Target, a BrnT family toxin: MEFEWDDDKSEACLRQRGFDFAYATQVFFDPGRTVLPDDRMIYGEVRYQVYGTVTGRLFVVVFTQRGGRFRIISARKANQREVKRYGRLQN

Starting minibinder: MSEAERRRELFERAMEEVRKKISDPKQRKVAAYTIRSILSMFAALGMEISFDELLEFLEKAMIFNRIKELEAEGGDEEEIEELRKLLQ

Backbone model:
């Protein structure tokens, strides 16, 4: 898998949330990950959410597929509701 | 059967269901594109998807697409609310 992102957005994520997009890409390698459509879909570009565990914590990454690469749009820690719903309930 | 042949068969089966429910040629093209995008994404992730899972994913994606289309056009708030209920 190859990844890409806006470097300024990744740096902002590190500053605001304590991790960058490179760290967040680990969700894609979680065997228990869940992939969903993103509720912010834009016409002509299908967007997805991936829920995956990194170091014992559930993360949510919004991404799209572009030219054989996954473009990371945003990344955050999952909230409690999402942890209850996606934190291994779909194994 | 190869993975590519399996994905082709999934696409064809899903389009059979689409044609039963959707008569508008424009909406059929949107569905076809969406199915191809879903299958391509799962292949790139190295994940398998069943026919039933593909249909469920497609239904949600088509609902999201319709909501965003209506929002962009300043569309009917009542129709948008009904569609959001289907996603819950």

All structures and binding outcomes here are computed predictions, and none comes from an experiment.

## Mutant 1

Q: What does the binder mutation F57Q do to the starting design?

A: Predicted affinity is lower. Binder F57, in helix 3, rests against target V35, L36, P37 and Y48, and with glutamine there is no reliable docking. A polar amide is probably a poor substitute for a ring on this largely nonpolar patch. F57 stays.

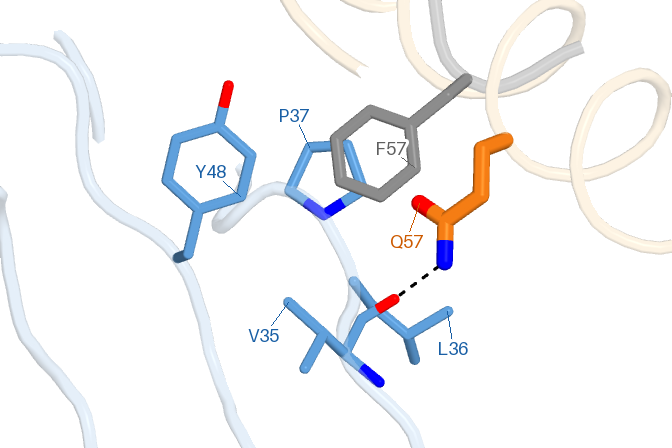
F57Q beside target V35, L36, P37 and Y48, with the old side chain gray, the new one orange and target residues blue. These views use one predicted model apiece and draw its polar contacts as dashes; the text follows the consensus of the predictions, so the two can differ.

## Mutant 2

Q: How does the shorter amide of F57N fare?

A: It also lowers predicted affinity, and is dropped. The binder's placement becomes uncertain, plausibly because asparagine cannot cover the surface that phenylalanine does.

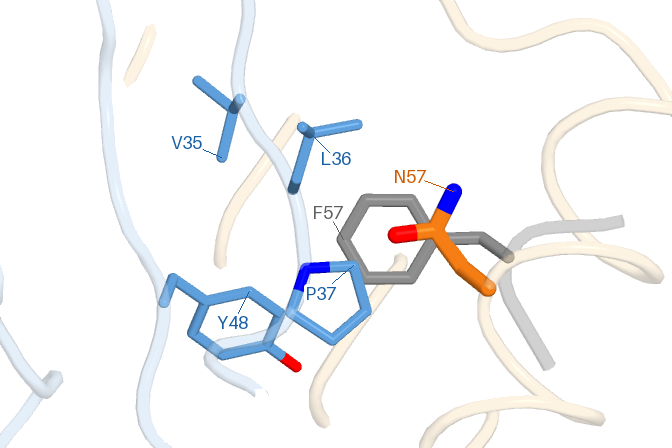
F57N with target V35, L36, P37 and Y48.

## Mutant 3

Q: What follows from K68S, further along helix 3?

A: Predicted affinity is higher, and K68S is carried forward. Lysine lies against target Y43, whereas serine only grazes target D39, R40 and M41. Elsewhere, binder Y33 gains packing against target G44 and binder S37 adds a hydrogen bond to target Y48, though binder K60 nears the similarly charged target R85. The smaller residue may let helix 2 settle better.

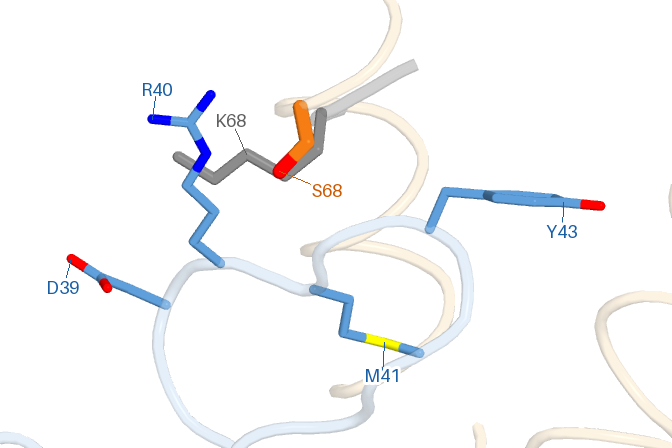
K68S with target D39, R40, M41 and Y43.

## Mutant 4

Q: How does Y33G/L45Y, in helix 2, compare with the best design so far?

A: Its predicted affinity is much lower, so neither mutation is kept. Binder Y33 contacts target V46 and hydrogen-bonds to the backbone of target G44, while binder L45 nestles among target M1, F28 and F70. The mutant has no dependable binding position. Losing one ring or crowding in another could be responsible, and this pair cannot separate them.

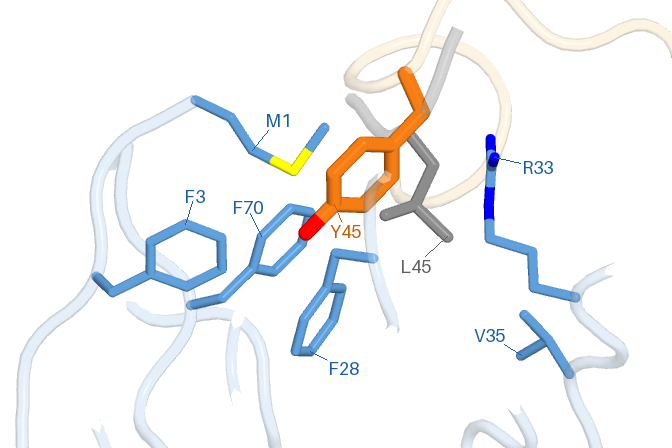
L45Y, overlaid on the earlier design's pose, with target M1, F3, F28, R33, V35 and F70.

## Mutant 5

Q: What happens with a small polar residue, F57S?

A: Predicted affinity falls sharply, and F57 is retained. No trustworthy complex emerges. Like the two amides, serine probably leaves the nonpolar patch around target V35 and P37 uncovered.

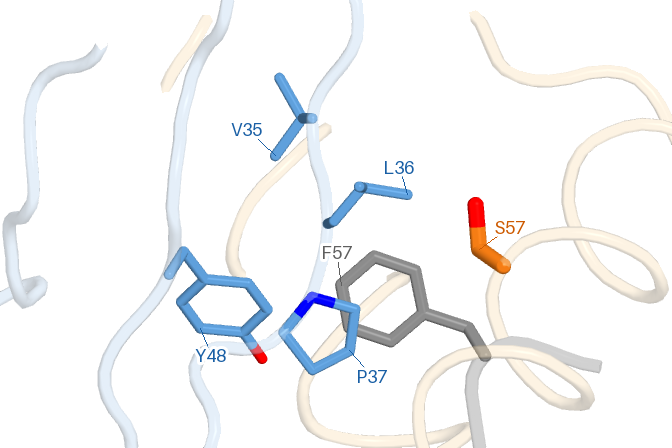
F57S beside target V35, L36, P37 and Y48.

## Mutant 6

Q: What does L45Y do alone?

A: It gives much lower predicted affinity and is discarded. Leucine's fit against target M1, F28 and F70 gives way to uncertain docking, suggesting that tyrosine is too bulky or polar here. L45Y is thus enough to cause a large loss, which leaves the effect of Y33G unknown.

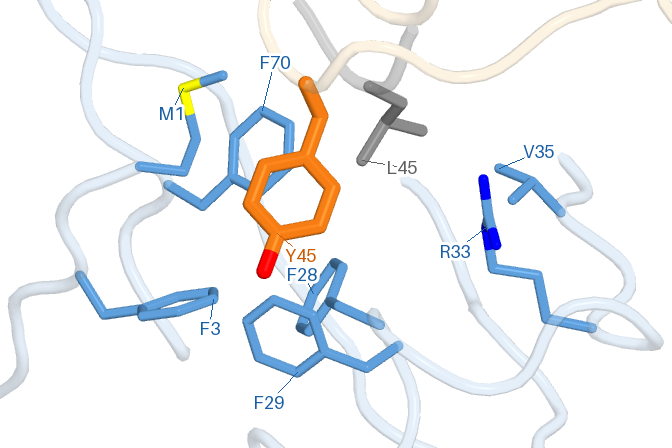
L45Y among target M1, F3, F28, F29, R33, V35 and F70.

## Mutant 7

Q: A44S/F57Y adds a hydroxyl at each position; what is the result?

A: Predicted affinity is far lower, and both are rejected. Binder A44 touches target F70 and binder F57 covers the patch around target P37, but the mutant cannot be placed reliably. Burying a hydroxyl without a partner is costly, which might apply at either site.

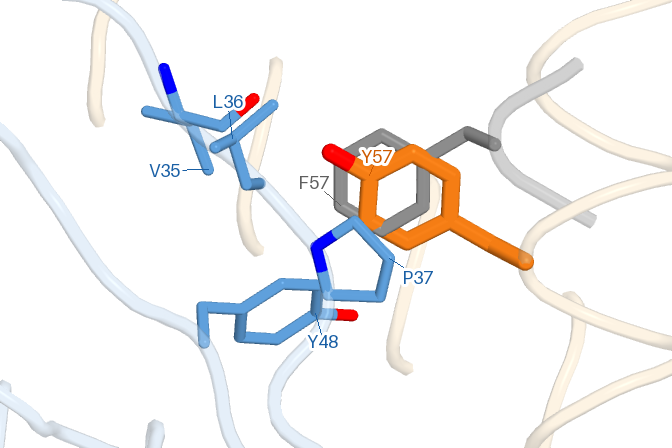
F57Y with target V35, L36, P37 and Y48.

## Mutant 8

Q: How does the design respond to L45K?

A: With a large drop in predicted affinity, so L45 stays. Lysine would bring a charge among target M1, F28 and F70, and no convincing arrangement is found. Together with L45Y, this suggests a site suited to a medium-sized nonpolar side chain.

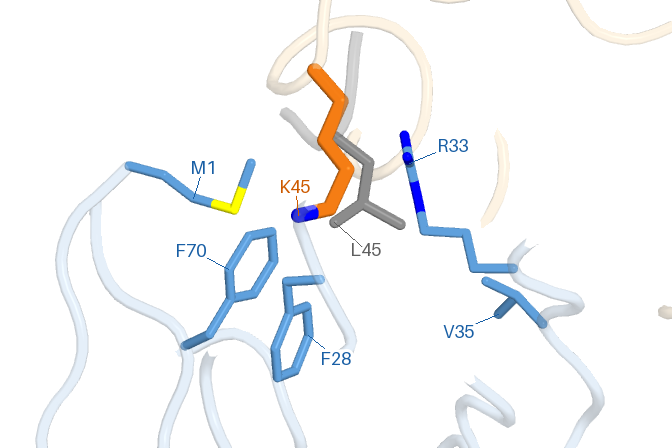
L45K, placed on the earlier design's pose, with target M1, F28, R33, V35 and F70.

## Mutant 9

Q: What is the effect of A61K, in helix 3?

A: Predicted affinity is lower, and alanine remains. It only brushes target P37 and M41, while lysine packs against that proline. The added contact does not explain the loss; partly burying a charge is one possible cost.

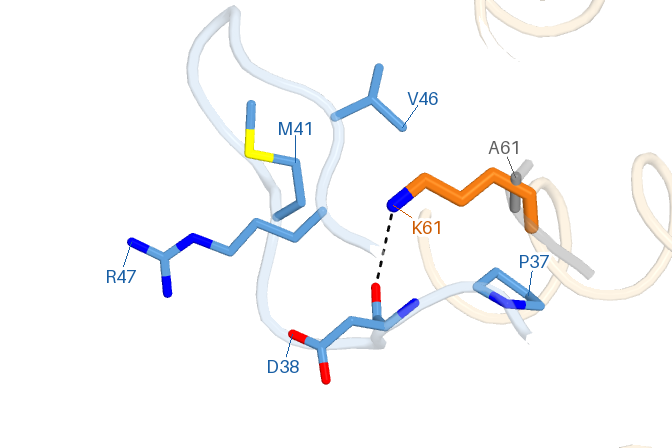
A61K near target P37, D38, M41, V46 and R47.

## Mutant 10

Q: What do the two arginines of K60R/F64R do?

A: They lower predicted affinity and are not kept. Binder R60 preserves lysine's contact with target P37. Binder F64 lies against target P37, D38 and D39, which R64 merely skims despite the acidic partners. Hydrogen bonds from binder Y33 to target G44 and binder S37 to target Y48 are also lost. Removing the ring may matter most, but neither mutation is tested alone.

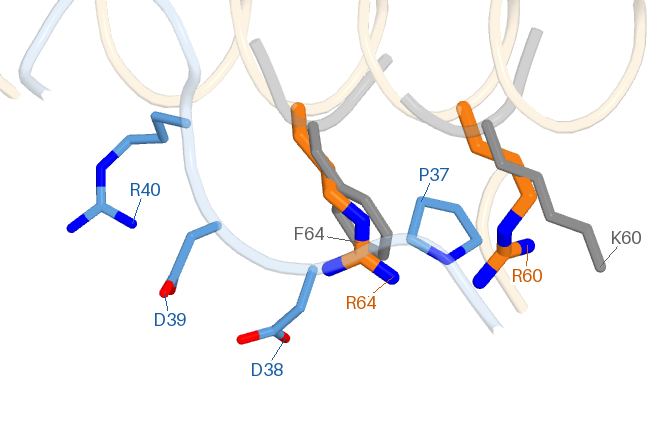
K60R/F64R with target P37, D38, D39 and R40.

## Mutant 11

Q: How does M41R/F42Y, in binder helix 2, turn out?

A: Predicted affinity is much lower, and the pair is set aside. Binder M41 packs against target V35, Y48 and F63, and its backbone hydrogen-bonds to target Q65; binder F42 hardly reaches target V35. The mutant's docking is unresolved. A charge in methionine's nonpolar site is the likelier cause, though F42Y may contribute.

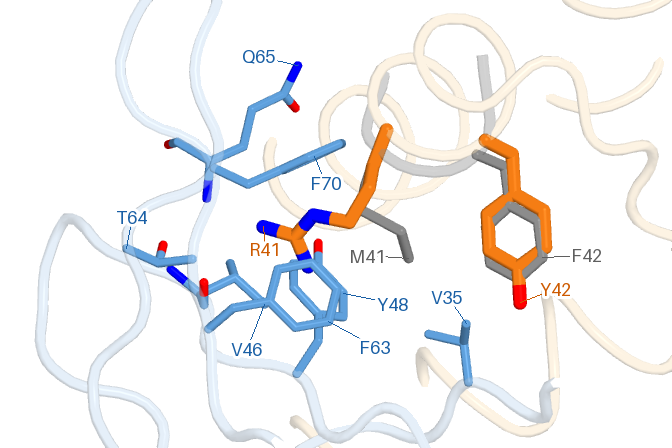
M41R/F42Y, overlaid on the earlier design's pose, with target V35, V46, Y48, F63, T64, Q65 and F70.

## Mutant 12

Q: What does T34L, earlier in helix 2, change?

A: It raises predicted affinity and joins K68S in the best design so far. Threonine has no consistent target contact, whereas leucine reaches target V46, probably extending the nonpolar interface. Binder K60 also no longer sits close to target R85, which may ease repulsion.

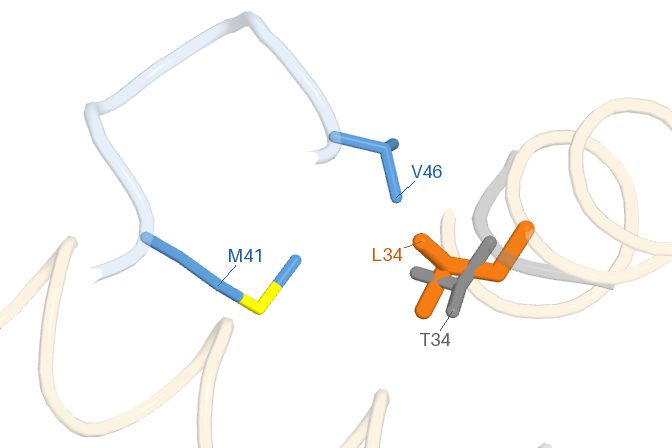
T34L beside target M41 and V46.

## Mutant 13

Q: One helical turn along, what does S37F do?

A: Predicted affinity drops steeply, so serine stays. Binder S37 sits against target V46 and makes both backbone and side-chain hydrogen bonds with target Y48. Phenylalanine lacks the hydroxyl and probably cannot fit, consistent with the absence of a well-defined complex.

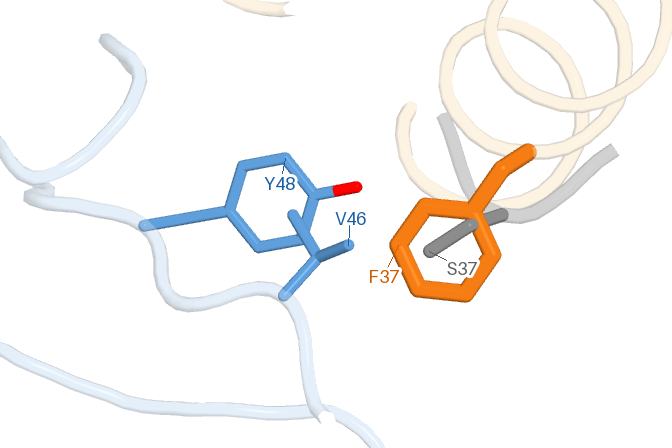
S37F with target V46 and Y48.

## Mutant 14

Q: What comes of replacing two rings with F42D/F57G?

A: The mutant has far lower predicted affinity and is dropped. Binder F42's marginal contact with target V35 and binder F57's broad packing give way to an unreliable placement. The earlier mutations at 57 make glycine a likely cause, and it may also loosen helix 3, but aspartate's share is unknown.

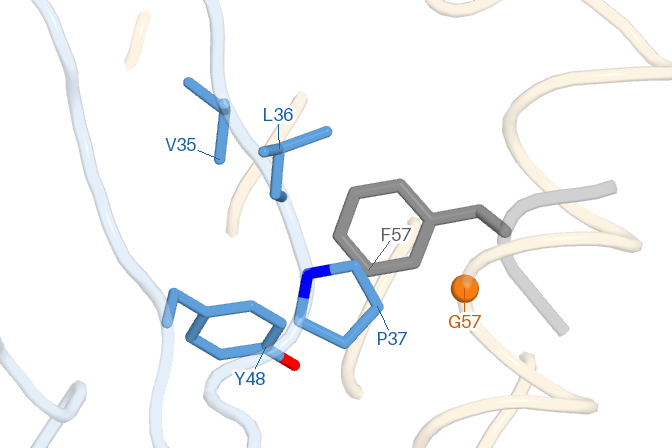
F57G, laid over the earlier design's pose, with target V35, L36, P37 and Y48.

## Mutant 15

Q: What happens when S68M lengthens the side chain at 68?

A: Predicted affinity is much lower, and S68 is retained. In the best design so far, this serine hydrogen-bonds to the backbone of target M41, a residue the new methionine only grazes. Binder Y33, S37 and F64 also lose interactions with target V46, Y48 and P37, respectively. New packing of binder F42 on target V35 and binder F64 on target R40 apparently does not compensate. As with lysine, a long side chain here may shift how the binder sits.

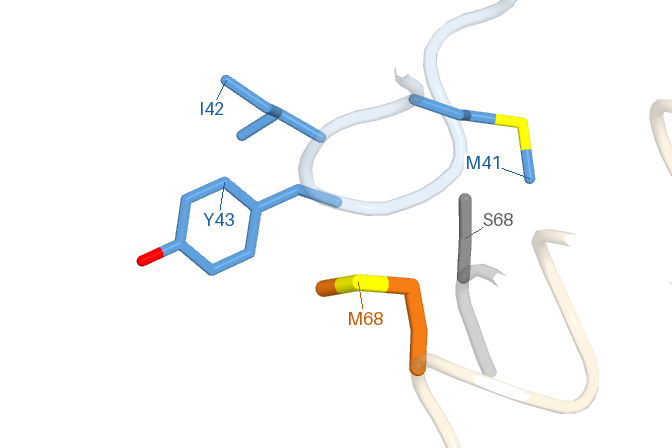
S68M near target M41, I42 and Y43.

## Mutant 16

Q: How does A44V, in helix 2, compare?

A: Predicted affinity is essentially unchanged, so alanine stays. Both residues touch target F70. Binder M41 gains contact with target F70, binder L45 trades packing on target F28 for target R33, and binder S37 loses a hydrogen bond to target Y48. These changes may roughly cancel.

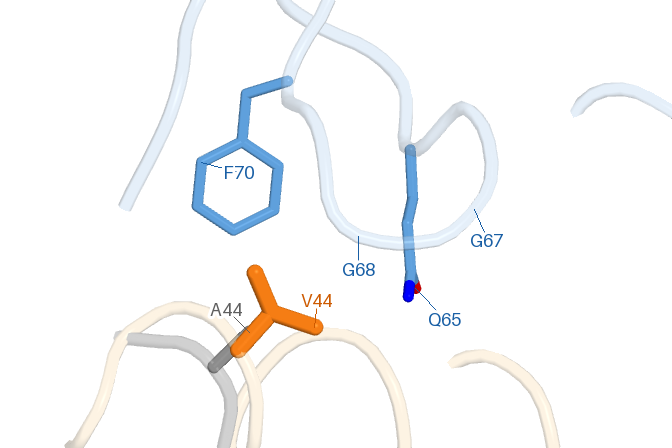
A44V with target Q65, G67, G68 and F70.

## Mutant 17

Q: What is the outcome of F42L/G46S, in helix 2 and the following loop?

A: Predicted affinity is higher, and both mutations are carried forward. Binder F42 and G46 lightly touch target V35 and R33, respectively, yet neither replacement keeps a steady target contact. Instead, binder I38 gains packing against target Y48, and binder A61 against target P37. The benefit may be indirect, through the seating of the helices, and cannot be assigned to either mutation.

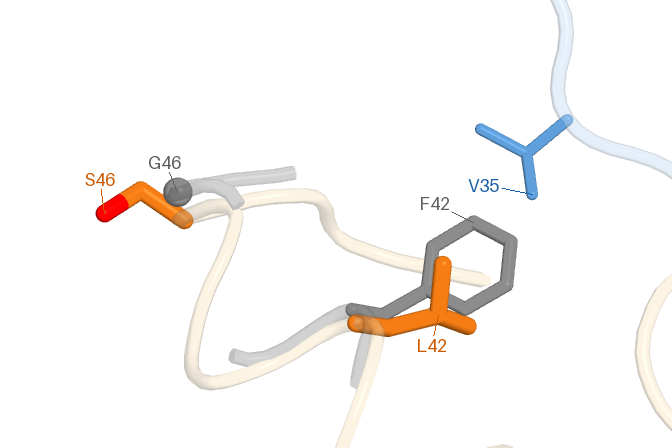
F42L/G46S with target V35.

## Mutant 18

Q: What does I38R do in helix 2?

A: It makes predicted affinity far lower and is rejected. Binder I38 packs against target Y48 and forms a backbone hydrogen bond with it. With arginine, no credible docking remains, probably because a long, charged side chain disrupts this close fit.

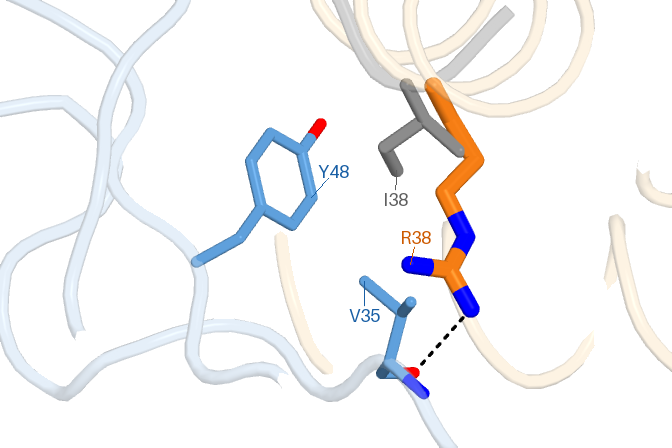
I38R beside target V35 and Y48.

## The resulting design

The best design overall carries T34L/F42L/G46S/K68S. Its predicted affinity is much higher than the starting design's, and its interface is modelled with confidence.

Final sequence: MSEAERRRELFERAMEEVRKKISDPKQRKVAAYLIRSILSMLAALSMEISFDELLEFLEKAMIFNRISELEAEGGDEEEIEELRKLLQ

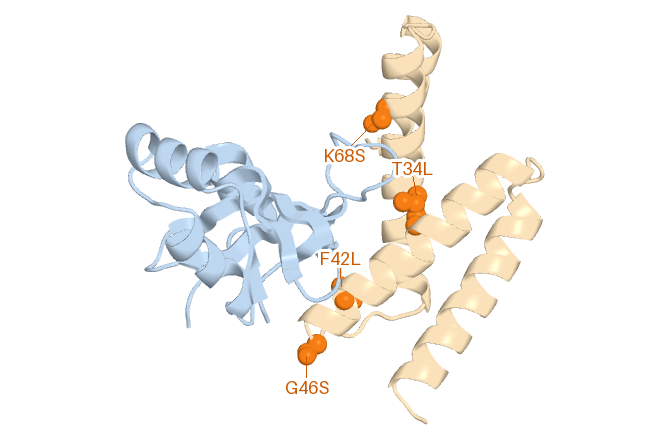
The whole final complex, with the target pale blue, the binder pale orange and the side chains that differ from the start as orange spheres.

## What this target wants

The predictions favor a nonpolar core on binder helices 2 and 3. Binder F57 covers target V35, L36, P37 and Y48, while binder L45 fits against target M1, F28 and F70. Binder I38 and M41 meet target Y48, and binder L34 extends the surface to target V46.

Around this core, they favor small serines at binder 37, which hydrogen-bonds to target Y48, and at 68, although that residue has no steady contact in the final model. Alanine and valine serve about equally at binder 44, and L42 with S46 helps as a pair. Binder Y33 and F64 add aromatic contacts with a target loop but are never mutated alone, and the hydrogen bond from binder S40 to target Q65 is untested.

The predictions disfavor small or polar replacements at binder 57, tyrosine or lysine at 45, a bulky ring at 37 and long side chains at 68. Positive charge also fares poorly at 38 and 61, and possibly at 41 and 64, where the evidence comes only from paired mutations.